# Mutations in a minibinder against a Selenomonas ruminantium FCP1 homology domain

The target is an FCP1 homology domain-containing protein from Selenomonas ruminantium, possibly represented here by a single domain. Its binding site spans several loops and short helical stretches, mixing acidic, basic and nonpolar side chains.

Target sequence: MKVIFLDVDGVLNSAQDGYSIRLKTDSHLKLLQYIVKETGAKIVLSSSWRIGFTPASKNLLARFKEYGLELMDCTPELSSVCRGDEIRKWLNDTECIVENFVILDDEANMAEFTEKNLVQTDTNVGLQEKEATKCIKMLNA

Starting 75-residue minibinder: MTPEELDEEVERLSAEAGQLIAELREKAKTASERGKRSARYQIRRARDARLRAAEEGSLDPFRGAIERLKAELAQ

The predicted pose of the binder on its target:
Amino acid sequence: MKVIFLDVDGVLNSAQDGYSIRLKTDSHLKLLQYIVKETGAKIVLSSSWRIGFTPASKNLLARFKEYGLELMDCTPELSSVCRGDEIRKWLNDTECIVENFVILDDEANMAEFTEKNLVQTDTNVGLQEKEATKCIKMLNA
Amino acid sequence: MTPEELDEEVERLSAEAGQLIAELREKAKTASERGKRSARYQIRRARDARLRAAEEGSLDPFRGAIERLKAELAQ
Repeated sequence: MKVIFLDVDGVLNSAQDGYSIRLKTDSHLKLLQYIVKETGAKIVLSSSWRIGFTPASKNLLARFKEYGLELMDCTPELSSVCRGDEIRKWLNDTECIVENFVILDDEANMAEFTEKNLVQTDTNVGLQEKEATKCIKMLNA
Repeated sequence: MTPEELDEEVERLSAEAGQLIAELREKAKTASERGKRSARYQIRRARDARLRAAEEGSLDPFRGAIERLKAELAQ
């Protein structure tokens, strides 16, 4: 399978929209939908927006439903400050065969995954067409 | 505070935090590795406090995280 490790802040929202908890900017979700359509990738949440706790989680799921997007899983919560550690643990623990993966995130440091797997967004504007193009290329390689 | 008033205040503080985060990311490009790590920590802390403020109705931790962003920029 192909996997997108998805952050929310700076990807599905941005500094420009005030890091909207409602995820009010449609274009980011349209681009995420487009990536999934072109690749068949599954989405694993790598974010503080983890499911089951907050009005923010409900907003994420509602917006996903509007675009026919599904969340397959979440990375485990570790005490580390590096999301790369949480992604490594998910990859080590999963029973799925992961052919290709990307990390879609506005943060720069993803440990050993930074060079080959990170598609970094600009937090000021969020997910744009150029990052979506990179994700599709990397996932379909 | 009503739910509507809380929502408006969280949005207002989020806009302020967003501007500070953008400035801090720019400053951190030329910082030491310790300075870059400190900036990332303060940014994550502010984003998490924003989610908690919306969840719990308590704004004080979010205001505190914003003050930490300001302090980080002033160094």

All structures and binding effects described here are predicted by computation, not measured in a laboratory.

In the starting complex, binder helix 1 pairs Asp7 with target Arg22, rests Ile21 on target Tyr19, and sets Arg25 against target Asp106 and Thr123. In binder helix 2, Arg44 reaches the backbone of target Val81, while Arg47 and Arg50 form salt bridges with target Asp106 and Asp9, respectively. Binder Asp48 hydrogen-bonds to target Ser48, binder Leu51 lies against target Ser48 and Trp49, and binder Glu55 meets target Thr54.

Mutations always refer to the binder. Each candidate is made from and compared with the reference, the best design up to that point, which is initially the starting sequence.

## D48N and R50I

For this binder, D48N with R50I is predicted to hinder binding. In helix 2 of the reference, Asp48 hydrogen-bonds to target Ser48, while Arg50 engages target Asp9, Ile21 and the Tyr19 backbone. The candidate cannot be placed reliably. Isoleucine cannot form the Asp9 salt bridge, a plausible cost, although both mutations remove a charge.

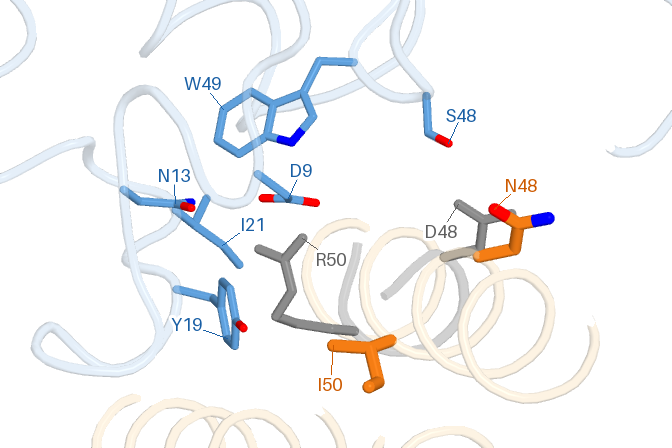
R50I and D48N overlaid on the reference pose, with old side chains gray, new ones orange and target residues, including Asp9, Tyr19 and Ser48, blue. Each close-up shows one of several predicted models, with close polar atoms joined by dashes; the text follows the consensus of the predictions, so the two can differ.

## E11Q and S14L

With E11Q and S14L, the binder is expected to grip the target less well. Both helix 1 residues make only glancing contact in the reference, Glu11 with target Ser20 and Ile21, and Ser14 with target Gly18 and Tyr19. No dependable binding mode emerges, and such light contacts do not explain the loss.

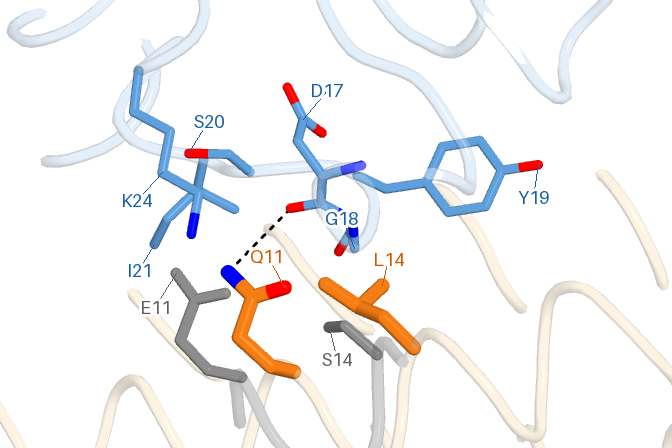
E11Q and S14L beside target Gly18, Tyr19, Ser20 and Ile21.

## D7E, R50L and E55D

Compared with the reference, the binder carrying D7E, R50L and E55D shows a predicted loss of affinity. Its placement is uncertain. D7E and E55D keep their charges but change their reach toward target Arg22 and Thr54, respectively. R50L again removes the positive partner of target Asp9, making it a likely contributor.

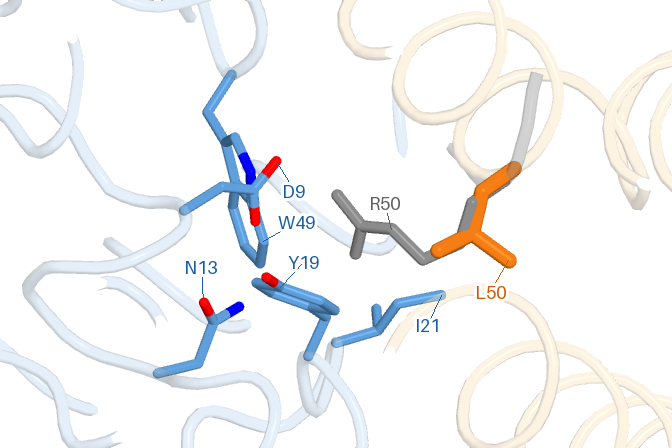
R50L overlaid on the reference pose, near target Asp9, Tyr19 and Ile21.

## R25M, L51Y and A54F

Next to the reference, the R25M, L51Y and A54F candidate is predicted to bind far better. Binder Phe54, in helix 2, lies against target Thr54 and Pro55, whereas alanine only grazed target Ile21. Binder Tyr51 leaves target Ser48 and Trp49 for Thr54. Binder Met25 stays against target Asp106 and Thr123 without arginine's polar bonds.

Helix 1 also gains contacts, with Glu8 pairing with target Arg22, and Val10 and Glu11 meeting target Ile21. Added nonpolar burial may outweigh the lost polar bonds, but no mutation can be credited alone. The candidate becomes the reference.

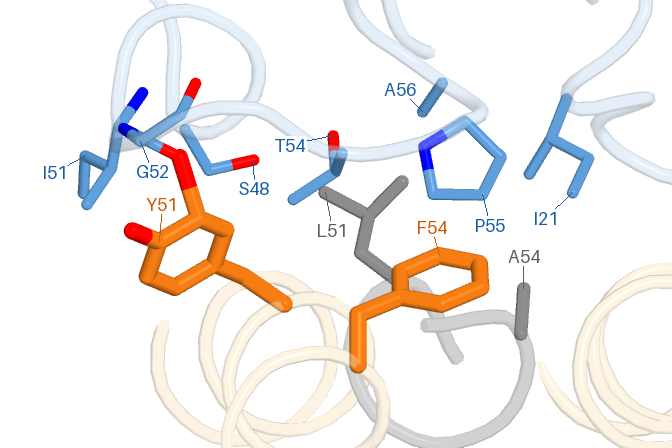
L51Y and A54F among target Ile21, Ser48, Thr54 and Pro55.

## V10K, R50N and Y51R

The computed effect of V10K, R50N and Y51R is strongly negative, and the binder's position is unresolved. Positive charges replace binder Val10 and Tyr51, which rested on target Ile21 and Thr54, and asparagine cannot form a salt bridge with target Asp9. Any of these changes could contribute.

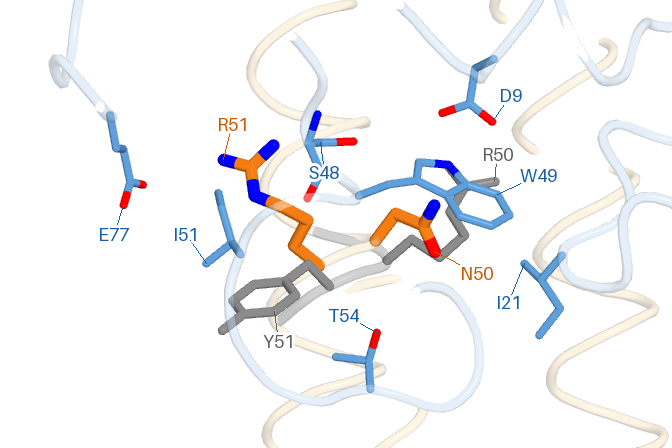
Y51R and R50N overlaid on the reference pose, near target Asp9, Trp49 and Thr54.

## E8R, D48H and Y51L

For this binder, E8R, D48H and Y51L are predicted to hinder binding severely. Binder His48 hydrogen-bonds to target Ser48, and binder Leu51 returns to target Ser48 and Trp49. However, reversing the charge at binder position 8 breaks the salt bridge with target Arg22, and neighboring Val10 and Glu11 lose contacts too. The helix 2 gains apparently fail to offset a loosened helix 1.

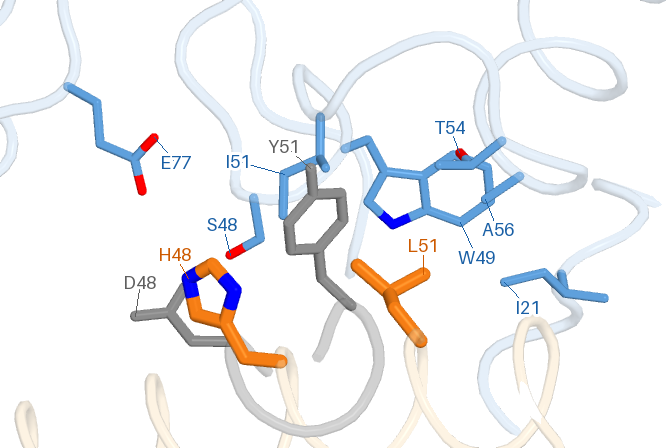
Y51L and D48H near target Ser48, Trp49 and Thr54.

## D7E and Y51M

With D7E and Y51M, the binder is expected to grip the target better. The longer binder Glu7 keeps the salt bridge with target Arg22 and also reaches target Pro55 and Asn59, although binder Glu11 loses its own bridge to Arg22. Binder Met51 exchanges target Thr54 for Ser48, Trp49, Ile51 and Ala56, suggesting that a long, flexible side chain suits this largely nonpolar patch. Both mutations enter the reference.

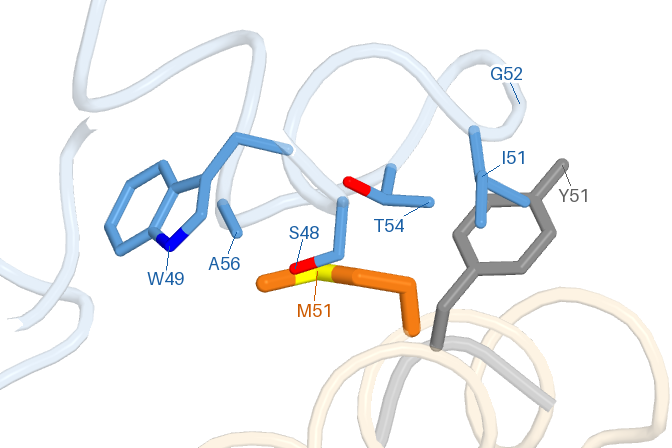
Y51M among target Ser48, Trp49, Ile51 and Ala56.

## Q19D and R52L

Compared with the reference, the binder carrying Q19D and R52L shows essentially no change in predicted affinity. Binder position 19, in helix 1, only brushes target Ala15 and Tyr19 with either side chain. Position 52, in helix 2, has no persistent partner before or after. Neither mutation is kept.

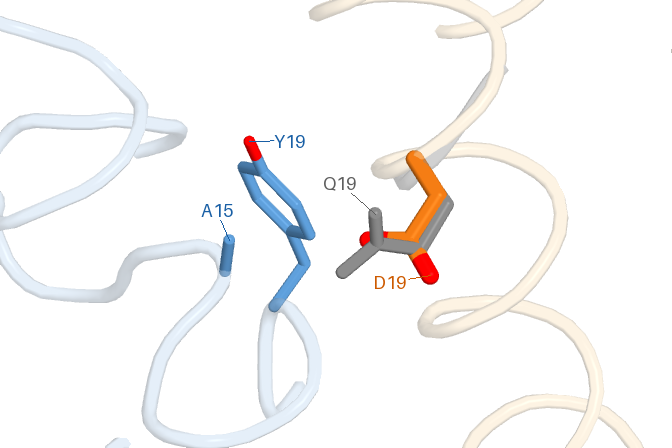
Q19D beside target Ala15 and Tyr19.

## R40E, E55L and S58N

Next to the reference, the R40E, E55L and S58N candidate is predicted to bind better. In helix 2, Glu40 adds a hydrogen bond to target Asn109, which arginine only leaned against. Binder Leu55 settles on target Ile51, Gly52 and Thr54, a surface that probably suits it better than the loosely engaged glutamate. Binder loop position 58 remains without a steady partner, and binder Glu11 regains its bridge to target Arg22. All three mutations enter the reference.

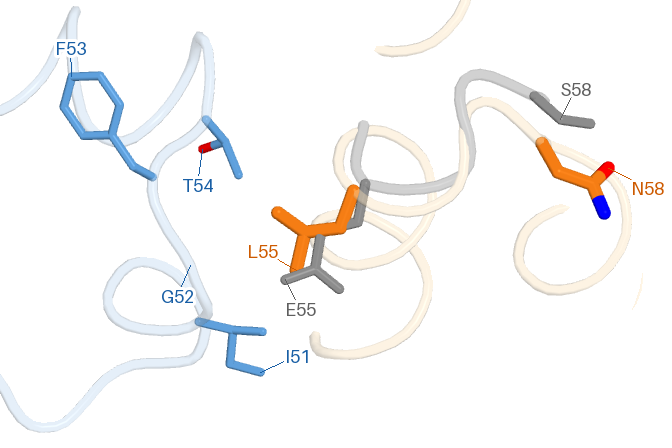
E55L and S58N, shown with target Ile51, Gly52, Phe53 and Thr54.

## S14A, D48H and F54A

The computed effect of S14A, D48H and F54A is strongly negative. Binder position 14 stays marginal, and binder His48 adds contact with target Ser48. Binder Ala54 merely grazes target Pro55, where phenylalanine covered Ile21, Thr54 and Pro55. Losing the ring may also loosen helix 1, where Glu8, Val10 and Glu11 give up contacts, though histidine could share responsibility.

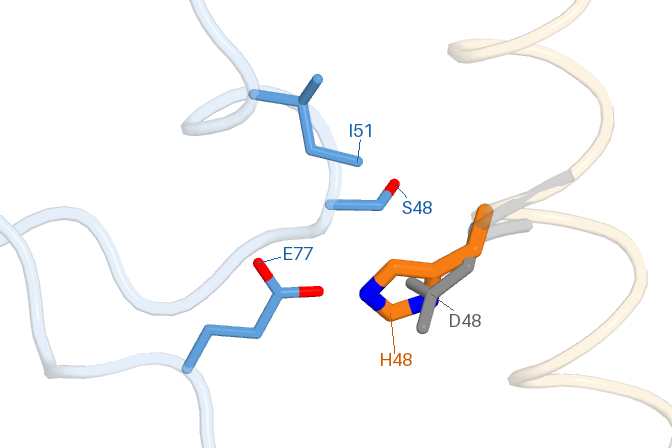
D48H near target Ser48, Ile51 and Glu77.

## Q19A and R47Y

For this binder, Q19A with R47Y is predicted to hinder binding. Binder Tyr47, in helix 2, still lies against target Asp9 but lacks arginine's salt bridges to target Asp106 and Glu107. Binder Arg52 also loses the contacts it has by now acquired with target Ile51 and Glu77. Since position 19 is peripheral, removing a positive charge from the acidic cluster is the likelier cause.

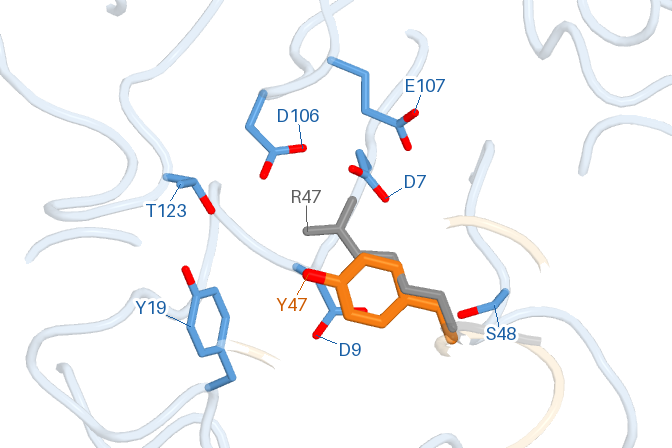
R47Y near target Asp9, Asp106 and Glu107.

## S14E and R44W

With S14E and R44W, the binder is expected to grip the target far less well, and no reliable arrangement is found. In the reference, Arg44 of helix 2 hydrogen-bonds to the backbone of target Ser80 and Val81 and pairs with target Glu86. A bulky, neutral tryptophan is unlikely to reproduce that network. S14E also introduces bulk and charge close to target Gly18 and Tyr19.

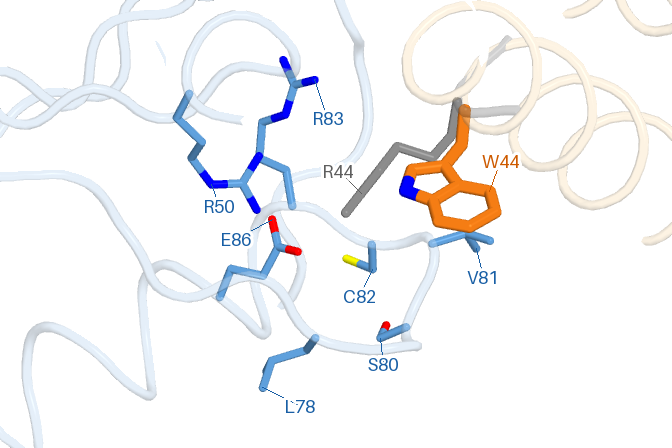
R44W overlaid on the reference pose, near target Ser80, Val81 and Glu86.

## E40K, R50K and R52L

Compared with the reference, the binder carrying E40K, R50K and R52L shows a large predicted loss of affinity. Its orientation is uncertain. E40K reverses the charge beside target Asn109, and R52L now removes a salt bridge with target Glu77. R50K keeps the charge facing target Asp9 but may lack arginine's reach and hydrogen-bonding geometry.

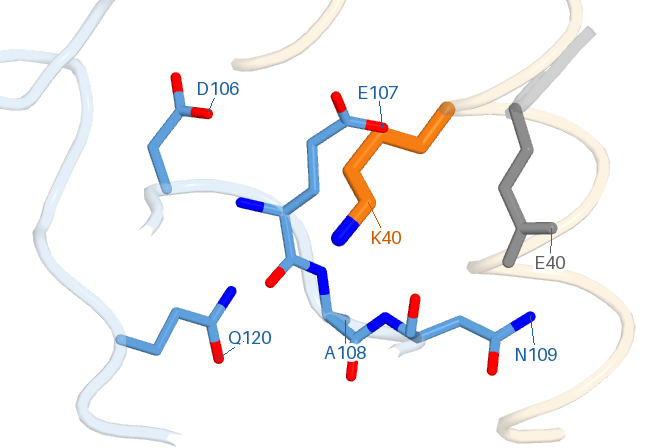
E40K overlaid on the reference pose, near target Glu107 and Asn109.

## E7N, F54A and L55M

Next to the reference, the E7N, F54A and L55M candidate is predicted to bind worse. Binder Asn7 touches target Pro55 but forfeits the salt bridge with target Arg22. Binder Ala54 again leaves the phenylalanine's patch mostly uncovered, while binder Met55 retains target Ile51 and Thr54 but not Gly52. The lost charge and ring probably matter most.

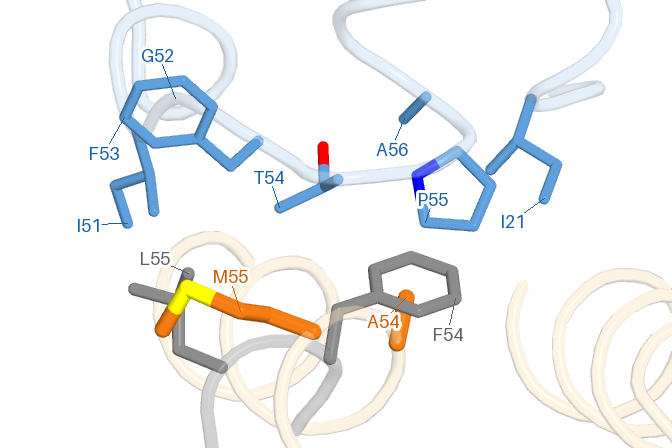
L55M and F54A near target Ile21, Ile51, Thr54 and Pro55.

## E11L, A22T and D48Y

The computed effect of E11L, A22T and D48Y is strongly negative, with no trustworthy placement. Binder Glu11 hydrogen-bonds to target Ser20 and the Ile21 backbone and pairs with target Arg22, which leucine's side chain cannot do. The other mutations add bulk near target Tyr19 and Thr123 (A22T) and target Ile51 (D48Y), where crowding is possible.

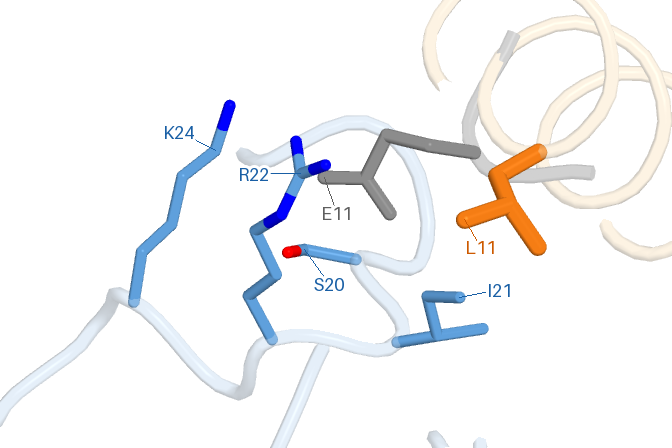
E11L overlaid on the reference pose, beside target Ser20, Ile21 and Arg22.

## E11V, Q19D and L55K

For this binder, E11V, Q19D and L55K are predicted to hinder binding severely. Binder Val11 keeps only target Ile21, and binder Lys55 only target Ile51. In helix 1, Glu8, Val10 and Ala15 also lose contacts, suggesting that Glu11 helps seat the helix. Q19D remains peripheral and was tolerated earlier.

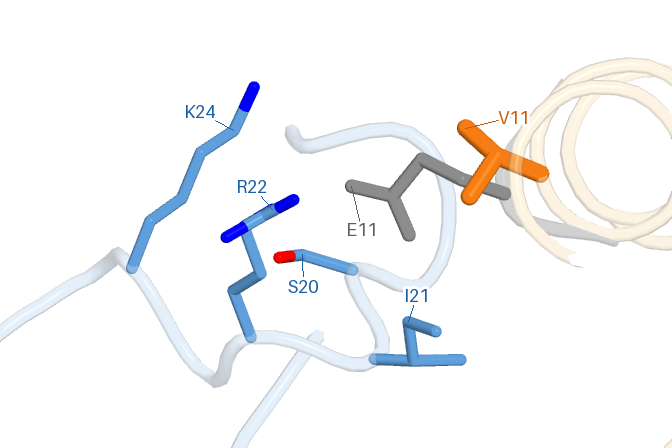
E11V beside target Ser20, Ile21 and Arg22.

## I43V, R52M and L55A

With I43V, R52M and L55A, the binder is expected to grip the target less well. Binder position 43 only skims target Glu107 either way. Binder Met52 loses the salt bridge with target Glu77, and Ala55 appears too short to cover target Ile51, Gly52 and Thr54. New contacts from binder Glu7 and Phe54 apparently do not compensate.

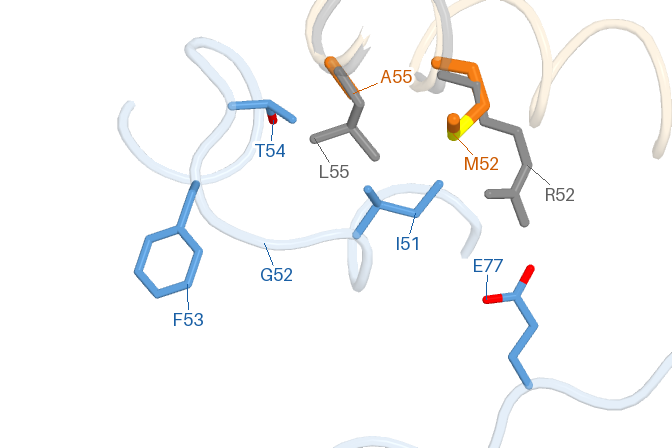
L55A and R52M near target Ile51, Thr54 and Glu77.

## E11W, Y41W and M51V

Compared with the reference, the binder carrying E11W, Y41W and M51V shows a large predicted loss of affinity. Binder Trp11 rests on target Ile21 and Arg22 without glutamate's polar bonds, and binder Glu8, Val10 and Ala15 again lose contacts. Binder Trp41 meets target Val81 as tyrosine did. The shorter binder Val51 keeps target Ser48 but misses Trp49 and Ala56, so both helices probably suffer.

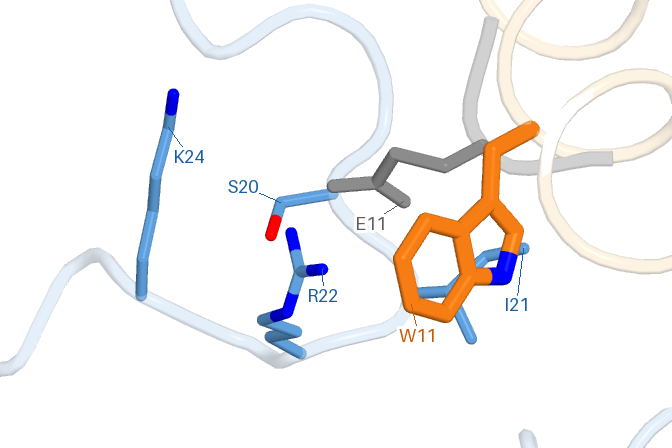
E11W beside target Ser20, Ile21 and Arg22.

## The resulting design and its site

The best design overall carries D7E, R25M, R40E, L51M, A54F, E55L and S58N. It is predicted to bind far better than the starting design, with a confidently modelled interface.

Final sequence: MTPEELEEEVERLSAEAGQLIAELMEKAKTASERGKRSAEYQIRRARDARMRAFLEGNLDPFRGAIERLKAELAQ

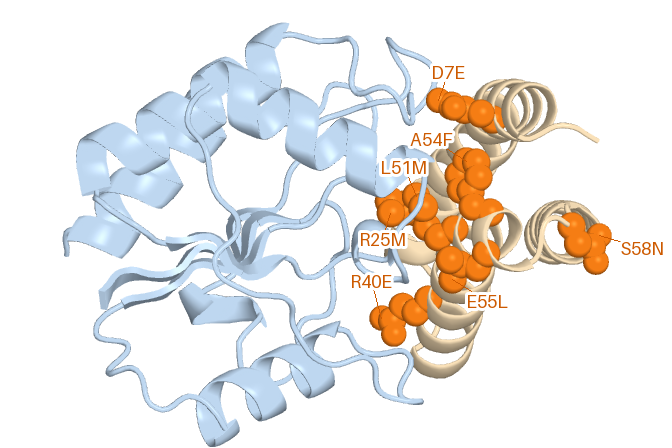
The final complex, with the target pale blue, the binder pale orange and side chains that differ from the start as orange spheres.

Because mutations were always combined, preferences at single positions are inferences. On binder helix 1, the predictions favor glutamates at 7, 8 and 11 around target Arg22, with Glu11 also bonding to target Ser20 and Ile21, and a nonpolar Val10 against that isoleucine. Binder Met25 is accommodated against target Asp106 and Thr123.

On binder helix 2, they favor arginines facing the target's acids: Arg44 for Glu86, Arg47 for Asp106 and Glu107, Arg50 for Asp9 and, less certainly, Arg52 for Glu77. Binder Glu40 supplies a hydrogen bond to target Asn109. They also favor substantial nonpolar side chains further along this helix, with Met51 against target Trp49 and Ala56, Phe54 against target Ile21, Thr54 and Pro55, and Leu55 against target Ile51 and Gly52.

The predictions disfavor shrinking those nonpolar residues, removing the acids around target Arg22, or replacing binder Arg50, even with lysine. Every candidate altering binder Ser14 or Asp48 also fares worse, although their contacts do not clearly show why.